# A nanobody against ribosomal protein L29

The target was 50S ribosomal protein L29 from Kanagawavirus, possibly a single domain of it.

Target sequence: MQYLTEKQLRNLSVESLDEIRREVGTSIGSAKHSFEQNGAKADYVHQRLLEKYLTKVKAVLTAKRNVLNQ

Starting nanobody: EVQLVESGGGLVQPGGSLRLSCAASGFTLNTYYSSWVRQAPGKGLEWVAVIMEPADVTDYVDSVKGRFTISRDNAKKSLYLQMNSLRAEDTAVYYCARAENASLLFDFESAVRGQGTLVTVSS

The predicted pose of the binder on its target:
Amino acid sequence: MQYLTEKQLRNLSVESLDEIRREVGTSIGSAKHSFEQNGAKADYVHQRLLEKYLTKVKAVLTAKRNVLNQ
Amino acid sequence: EVQLVESGGGLVQPGGSLRLSCAASGFTLNTYYSSWVRQAPGKGLEWVAVIMEPADVTDYVDSVKGRFTISRDNAKKSLYLQMNSLRAEDTAVYYCARAENASLLFDFESAVRGQGTLVTVSS
């Protein structure tokens, strides 16, 4: 999965952003599961990075939905 | 061939600041994670900070949170570590490293890294 800049995210449709949001959520779940099974610090750090990325995706998605409601 | 060159280390008093730089040269492969690691005298390598590219989300070891900031300048092919409120425990050789995926973040022996830059925090 490619991790887009904020500019790239803002250029996407609401539908594409929502798909990315779901994909990132799945990746977070996978990293959590892997950490629970193996205790690898890399999975823990990767989960935290993905959670921060998800926050960015959600912020862009919310901003686009607000504009479209106007 | 990718080469990484760290710079900006030196001697500083506790509470002081330093800014480390890491310049990349040569052919650059797909690297999605850039990190700083450090080695204190007589100790093993410790991960300090990471930035996930191109989104530029970051994370830090707990002991440096709020004091250190990792950043990059893509145009200059450079990675930085701003270190504030330095403590004696931060004394180490600092290395930058790059990895193409998350599973390699802590595989420092196989990572591309430079020769390091020494930071000494002492009265």

The site comprised a helical stretch of the target, K41 to K56, and its N-terminal segment around Y3. The binder's CDR2 lay across target Y3, L49 and Y53, beside the basic R48, K52 and K56, while CDR1 and CDR3 met near target H46. Numbering is sequential along each chain and follows no antibody scheme.

All structures and binding outcomes here were computed, and none was tested experimentally. At each step, a script made replacements in the template, meaning the best design so far.

## CDR2 and the CDR3 contact at target H46

The first step was P54→L + D59→N. Binder P54 had rested on target Y3 and T5, and D59 had formed salt bridges with target R48 and K52. Given this pair, the model expected greatly diminished binding. No reliable pose emerged. Losing the negative charge was a plausible cause, but its effect could not be separated from that of the leucine.

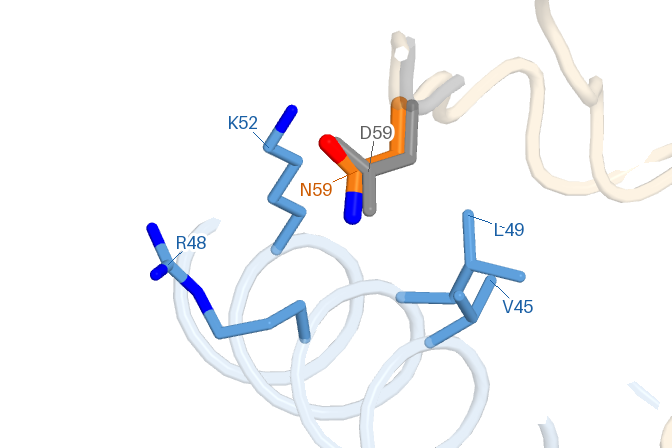
D59→N beside target V45, R48, L49 and K52, with the old side chain gray, the new one orange and target residues blue. Dashes in these pictures mark polar contacts in a single prediction; the text follows the consensus of the predictions, so the two can differ.

Next came P54→G + A102→Y, changing the same proline and a CDR3 alanine that had touched target H46. In this binder, the replacements boosted predicted binding, and both entered the template. G54 only grazed target Y3, L4 and T5, whereas Y102 lay against target D43 as well as H46. Binder E53 also reached target Y3. The ring may have added useful surface while glycine let CDR2 settle, though neither could be credited alone.

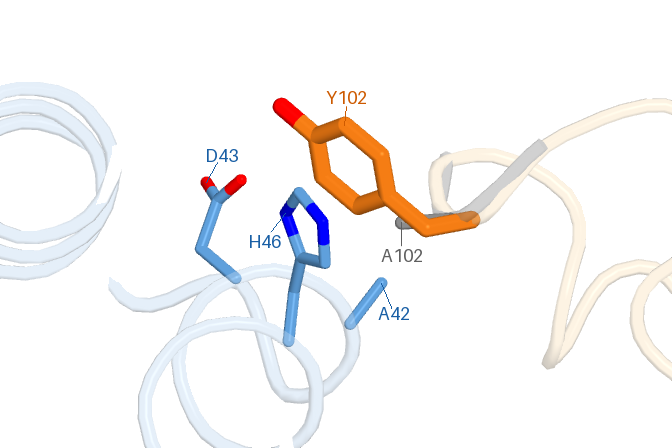
A102→Y with target A42, D43 and H46.

V57→L altered a valine nestled among target L49, K52, Y53 and K56. Carrying it, the binder formed a modelled interaction far weaker than the template's. Leucine retained only target K52 and Y53, and binder D59 lost its salt bridge to target K52. The longer side chain probably fitted this niche poorly and disturbed its neighbours.

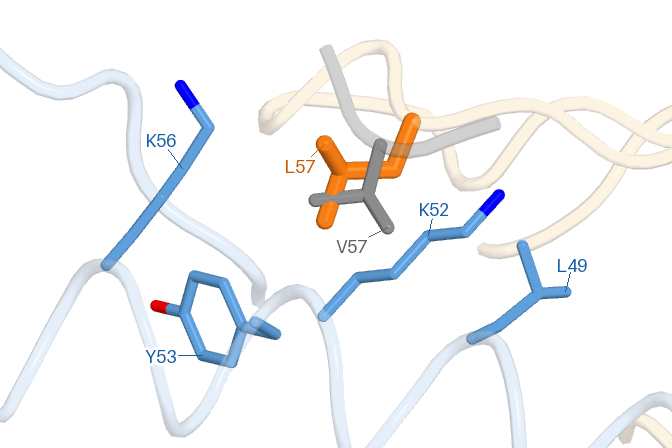
V57→L among target L49, K52, Y53 and K56.

## The CDR2 turn and the target's N-terminus

A55→R replaced a small residue that had leaned on target Y53. With arginine there, the model expected sharply diminished binding. It found no dependable pose, so there were no new contacts to interpret. A long, positive side chain may have been hard to accommodate so near the basic helix.

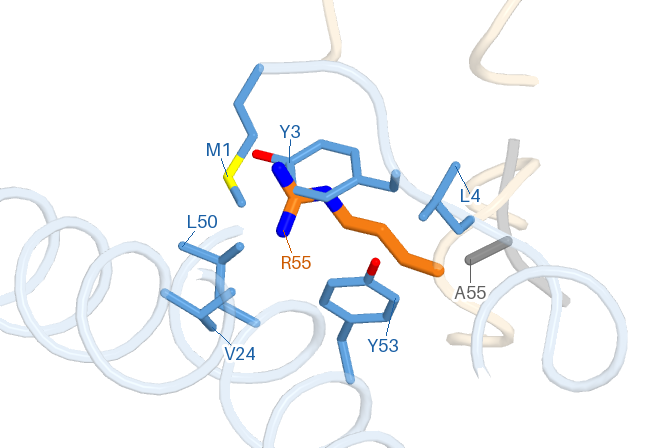
A55→R, with the variant laid onto the template's pose, near target M1, Y3, L4, V24, L50 and Y53.

G54→D added a side chain where glycine had skimmed target Y3, L4 and T5. This replacement reduced predicted binding. Aspartate merely brushed those residues and target Q2, while binder E53 lost target Y3 and binder Y102 lost target D43. It apparently gave up glycine's backbone freedom without finding a partner for its charge.

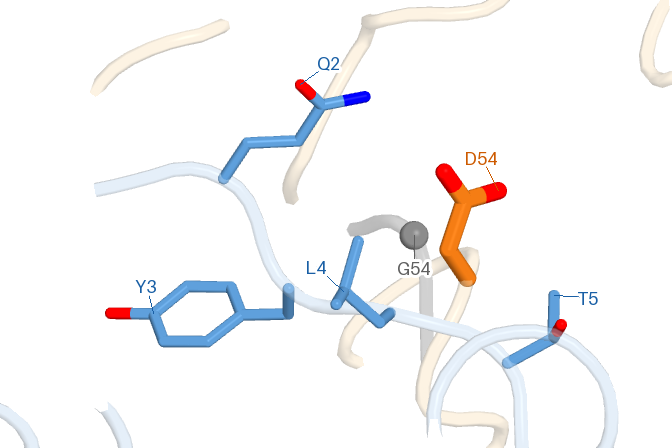
G54→D beside target Q2, Y3, L4 and T5.

A55→W returned to the alanine against target Y53. The resulting interaction was predicted to be weaker than the template's. Tryptophan spread over target Y3, T5, E6, L9, Y53 and K56 and hydrogen-bonded to the backbone of target L4. However, binder Y33 lost its hydrogen bond to target H46, and binder M52 lost target L50. The ring seemed to shift the whole binder, so richer contact at one position came at a cost elsewhere.

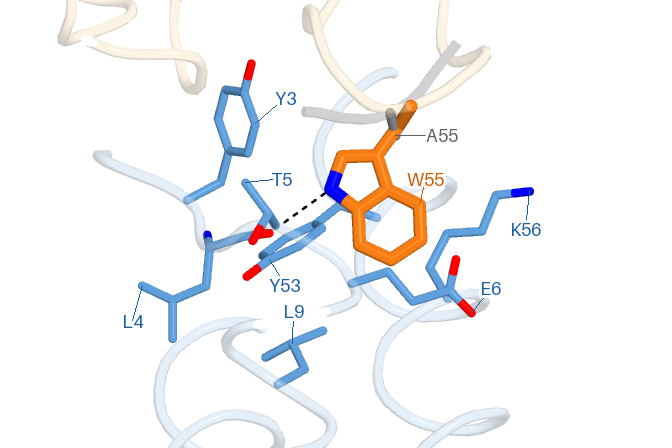
A55→W, with the old binder laid onto the new pose, among target Y3, L4, T5, E6, L9, Y53 and K56.

G54→L + D56→S changed two residues with only glancing contacts, the glycine at target Y3 to T5 and the aspartate at target K56. Given both, expected binding fell steeply. L54 met target T5, and S56 still hardly reached target K56. In CDR3, Y102 lost target D43 and F106 lost target V45. Bulk at position 54 may have displaced the binder, although removing an acid near a lysine could also have mattered.

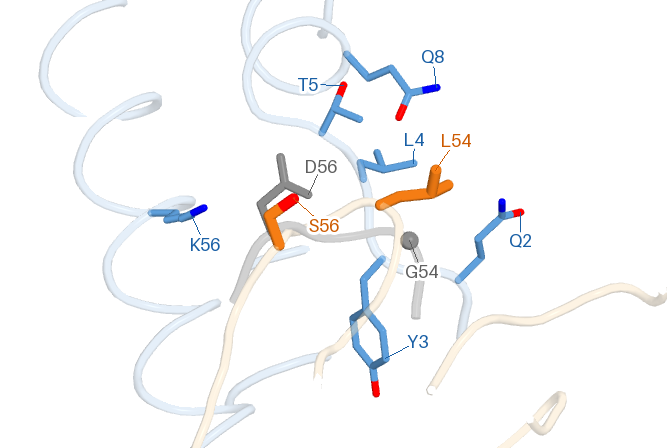
G54→L + D56→S with target Q2, Y3, L4, T5, Q8 and K56.

## CDR1 and its neighbours in CDR2

Y33→M + V57→Y followed. Binder Y33 had hydrogen-bonded to target H46 and touched L49, and binder V57 had contacted target L49, K52, Y53 and K56. In this binder, the pair reduced computed binding. M33 made no lasting contact, and Y57 kept the valine's partners except L49. Uncovering that hydrophobic target residue was a likely cost, to which either replacement could have contributed.

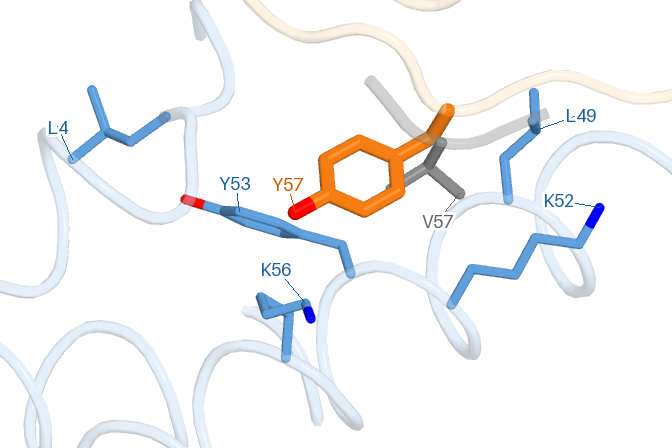
V57→Y with target L4, L49, K52, Y53 and K56.

E53→P replaced a glutamate lying against target Y3. Carrying proline, the binder formed a stronger predicted interaction than the template, and the replacement was kept. P53 still touched target Y3, and binder D59 now also packed against target R48, although binder Y33 lost its hydrogen bond to target H46. Because proline restricts the backbone, it may have held CDR2 in a suitable shape.

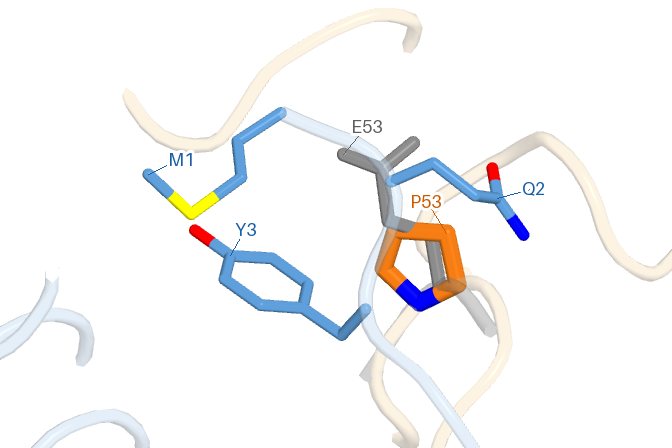
E53→P beside target M1, Q2 and Y3.

T31→S trimmed a CDR1 residue that had no persistent contact with the target. Given serine, the model expected essentially unaltered binding, and the template kept threonine. S31 made no steady contact either, so the missing methyl group presumably mattered little.

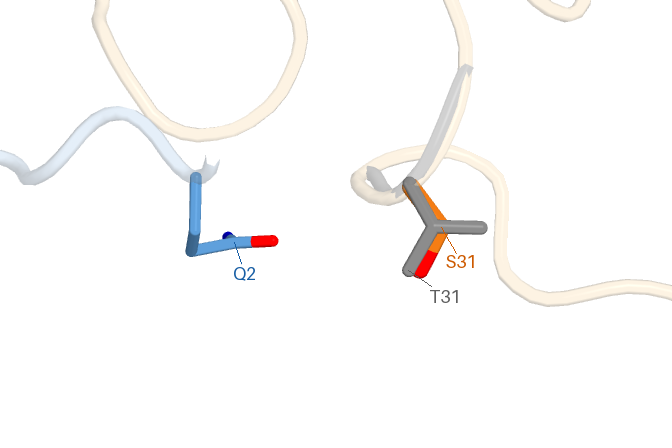
T31→S near target Q2.

## Along the target helix

D59→I replaced the aspartate that had packed against target R48 and L49 and formed salt bridges with R48 and K52. The replacement reduced predicted binding. Isoleucine touched all three residues but could not pair with their charges. This single replacement suggested that the acid offered something hydrophobic contact could not supply.

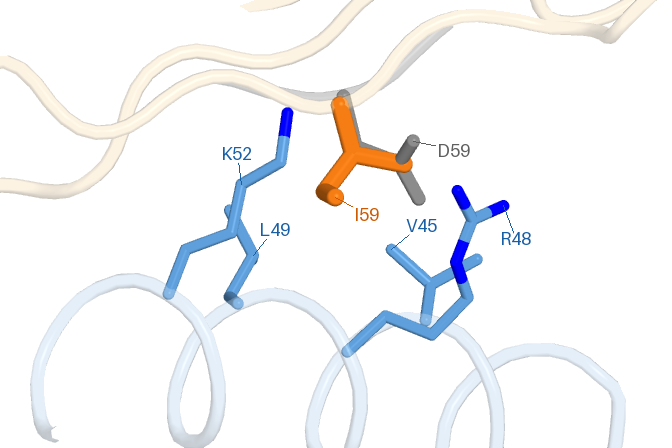
D59→I with target V45, R48, L49 and K52.

D56→W + Y102→S changed an aspartate just within reach of target K56 and the tyrosine covering target D43 and H46. With both, the modelled interaction was much weaker than the template's. W56 only grazed target T5 and K56. S102 touched and hydrogen-bonded to target H46 but no longer reached D43. The lost ring, the lost charge or the largely idle tryptophan could each have been responsible.

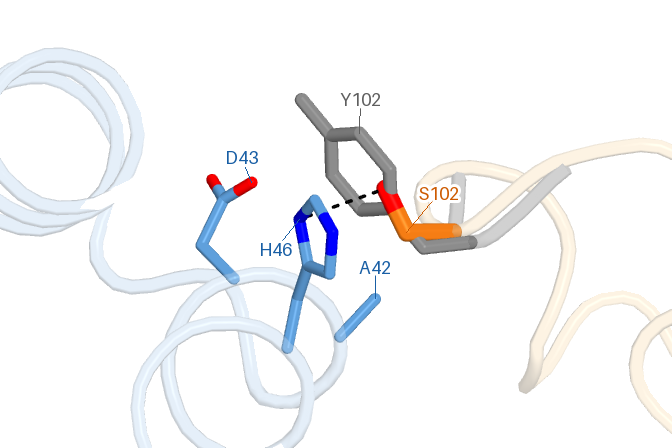
Y102→S with target A42, D43 and H46.

T58→D altered a residue whose backbone had hydrogen-bonded to target K52. The model expected about the same binding, and the template stood. D58 made the same bond, which probably explained the tolerance, since a main-chain contact needs no particular side chain.

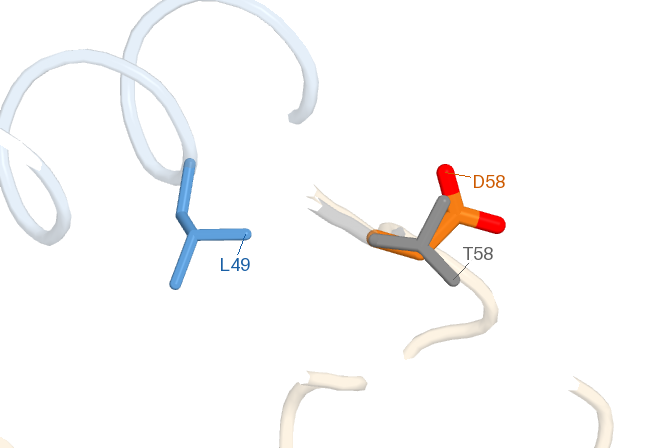
T58→D near target L49.

P53→E + V57→I restored the glutamate where proline had met target Y3, and enlarged the valine among target L49, K52, Y53 and K56. Together, the replacements lowered predicted binding. Both positions kept their partners, but binder D59 lost the packing against target R48 that had arrived with proline. The reversal alone might have accounted for the decline, leaving isoleucine's effect unresolved.

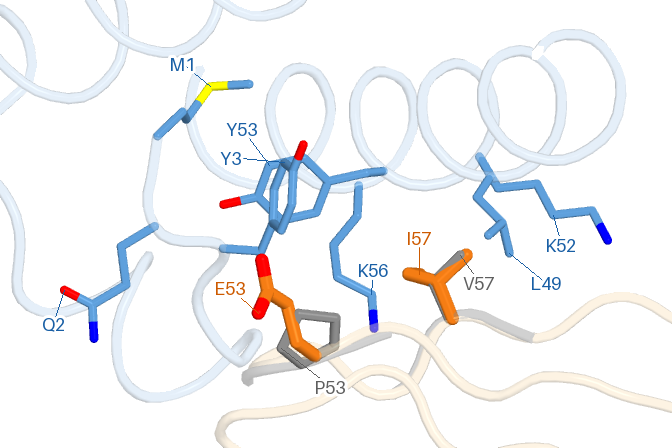
P53→E + V57→I with target M1, Q2, Y3, L49, K52, Y53 and K56.

## CDR2 between target Y3 and L49

M52→V shortened a binder side chain that had spanned target Y3 and L49. Carrying valine, the binder formed a stronger computed interaction and became the template. V52 held both contacts, and framework D62 gained a salt bridge to target R48. Packing loosened between binder P53 and target Y3, binder A55 and target Y53, and binder V57 and target K52. The compact side chain may have let the binder reseat toward target R48.

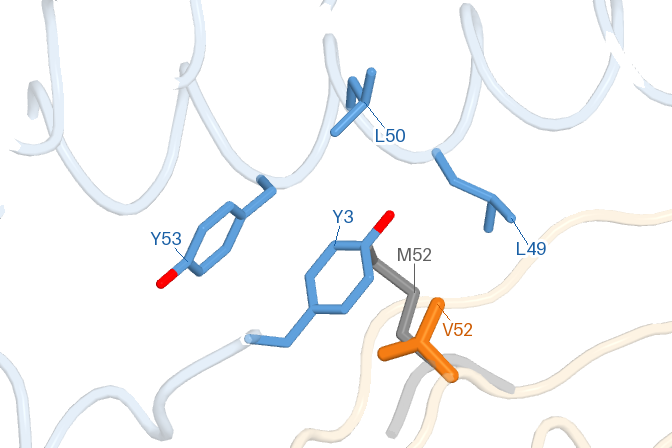
M52→V among target Y3, L49, L50 and Y53.

T58→M revisited the threonine whose main chain bonded to target K52. Given methionine, expected binding was practically unchanged, and threonine stayed. The backbone bond persisted, again suggesting that this side chain contributed little.

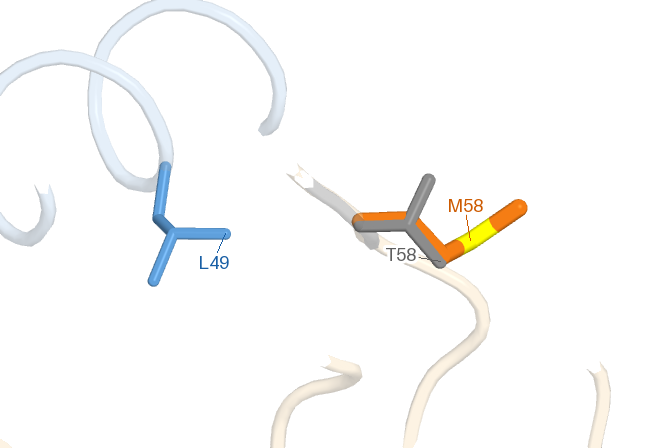
T58→M near target L49.

P53→W replaced a proline that by then only brushed target Y3. In this binder, tryptophan greatly reduced predicted binding. It found no steady partner, binder D59 lost target L49, and binder Y60 and D62 lost their bonds to target R48. Added bulk or lost rigidity probably changed how CDR2 and the adjoining framework sat on the helix.

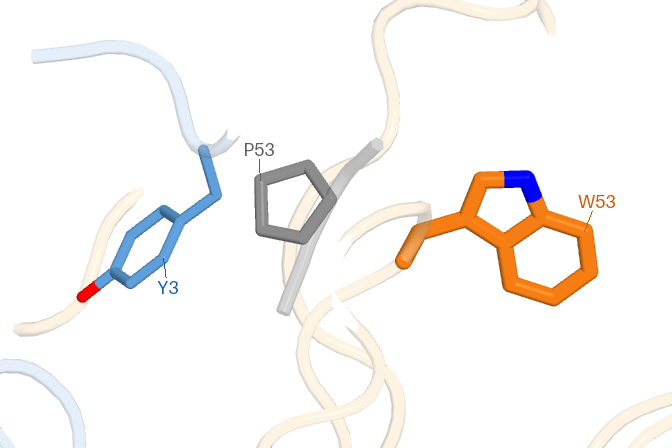
P53→W beside target Y3.

## The whole interface

The best design carried M52→V + E53→P + P54→G + A102→Y. Its predicted binding was far better than that of the start, and its interface was modelled with confidence.

Final nanobody: EVQLVESGGGLVQPGGSLRLSCAASGFTLNTYYSSWVRQAPGKGLEWVAVIVPGADVTDYVDSVKGRFTISRDNAKKSLYLQMNSLRAEDTAVYYCARAENYSLLFDFESAVRGQGTLVTVSS

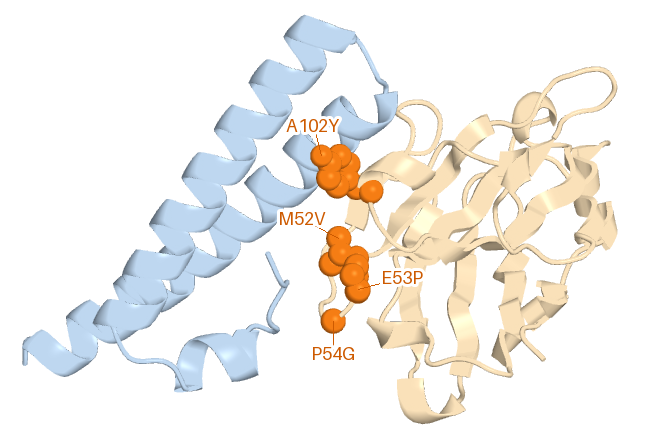
The final complex, with the target pale blue, the binder pale orange and side chains that differ from the start as orange spheres.

The predictions favored compact hydrophobic residues at the centre, where binder V50, V52 and V57 covered target L49, and V57 also reached target Y53 and K56. Beside them, they favored acids facing the basic helix: binder D59 paired with target R48 and K52, and binder D62 with target R48. Aromatic residues covered the rest of the helical site, with binder Y102 on target H46, F106 on target K41, A42 and V45, and W47 on target V45. Of these, Y102 was never tested alone, and the other two were never varied.

In the CDR2 turn, the model preferred proline at 53, glycine at 54 and alanine at 55, apparently for their shape and small size. Binder positions 31 and 58 tolerated the replacements tried. The predictions argued against bulky side chains in that turn, aspartate at 54, leucine in place of V57, and removal of the charge at 59.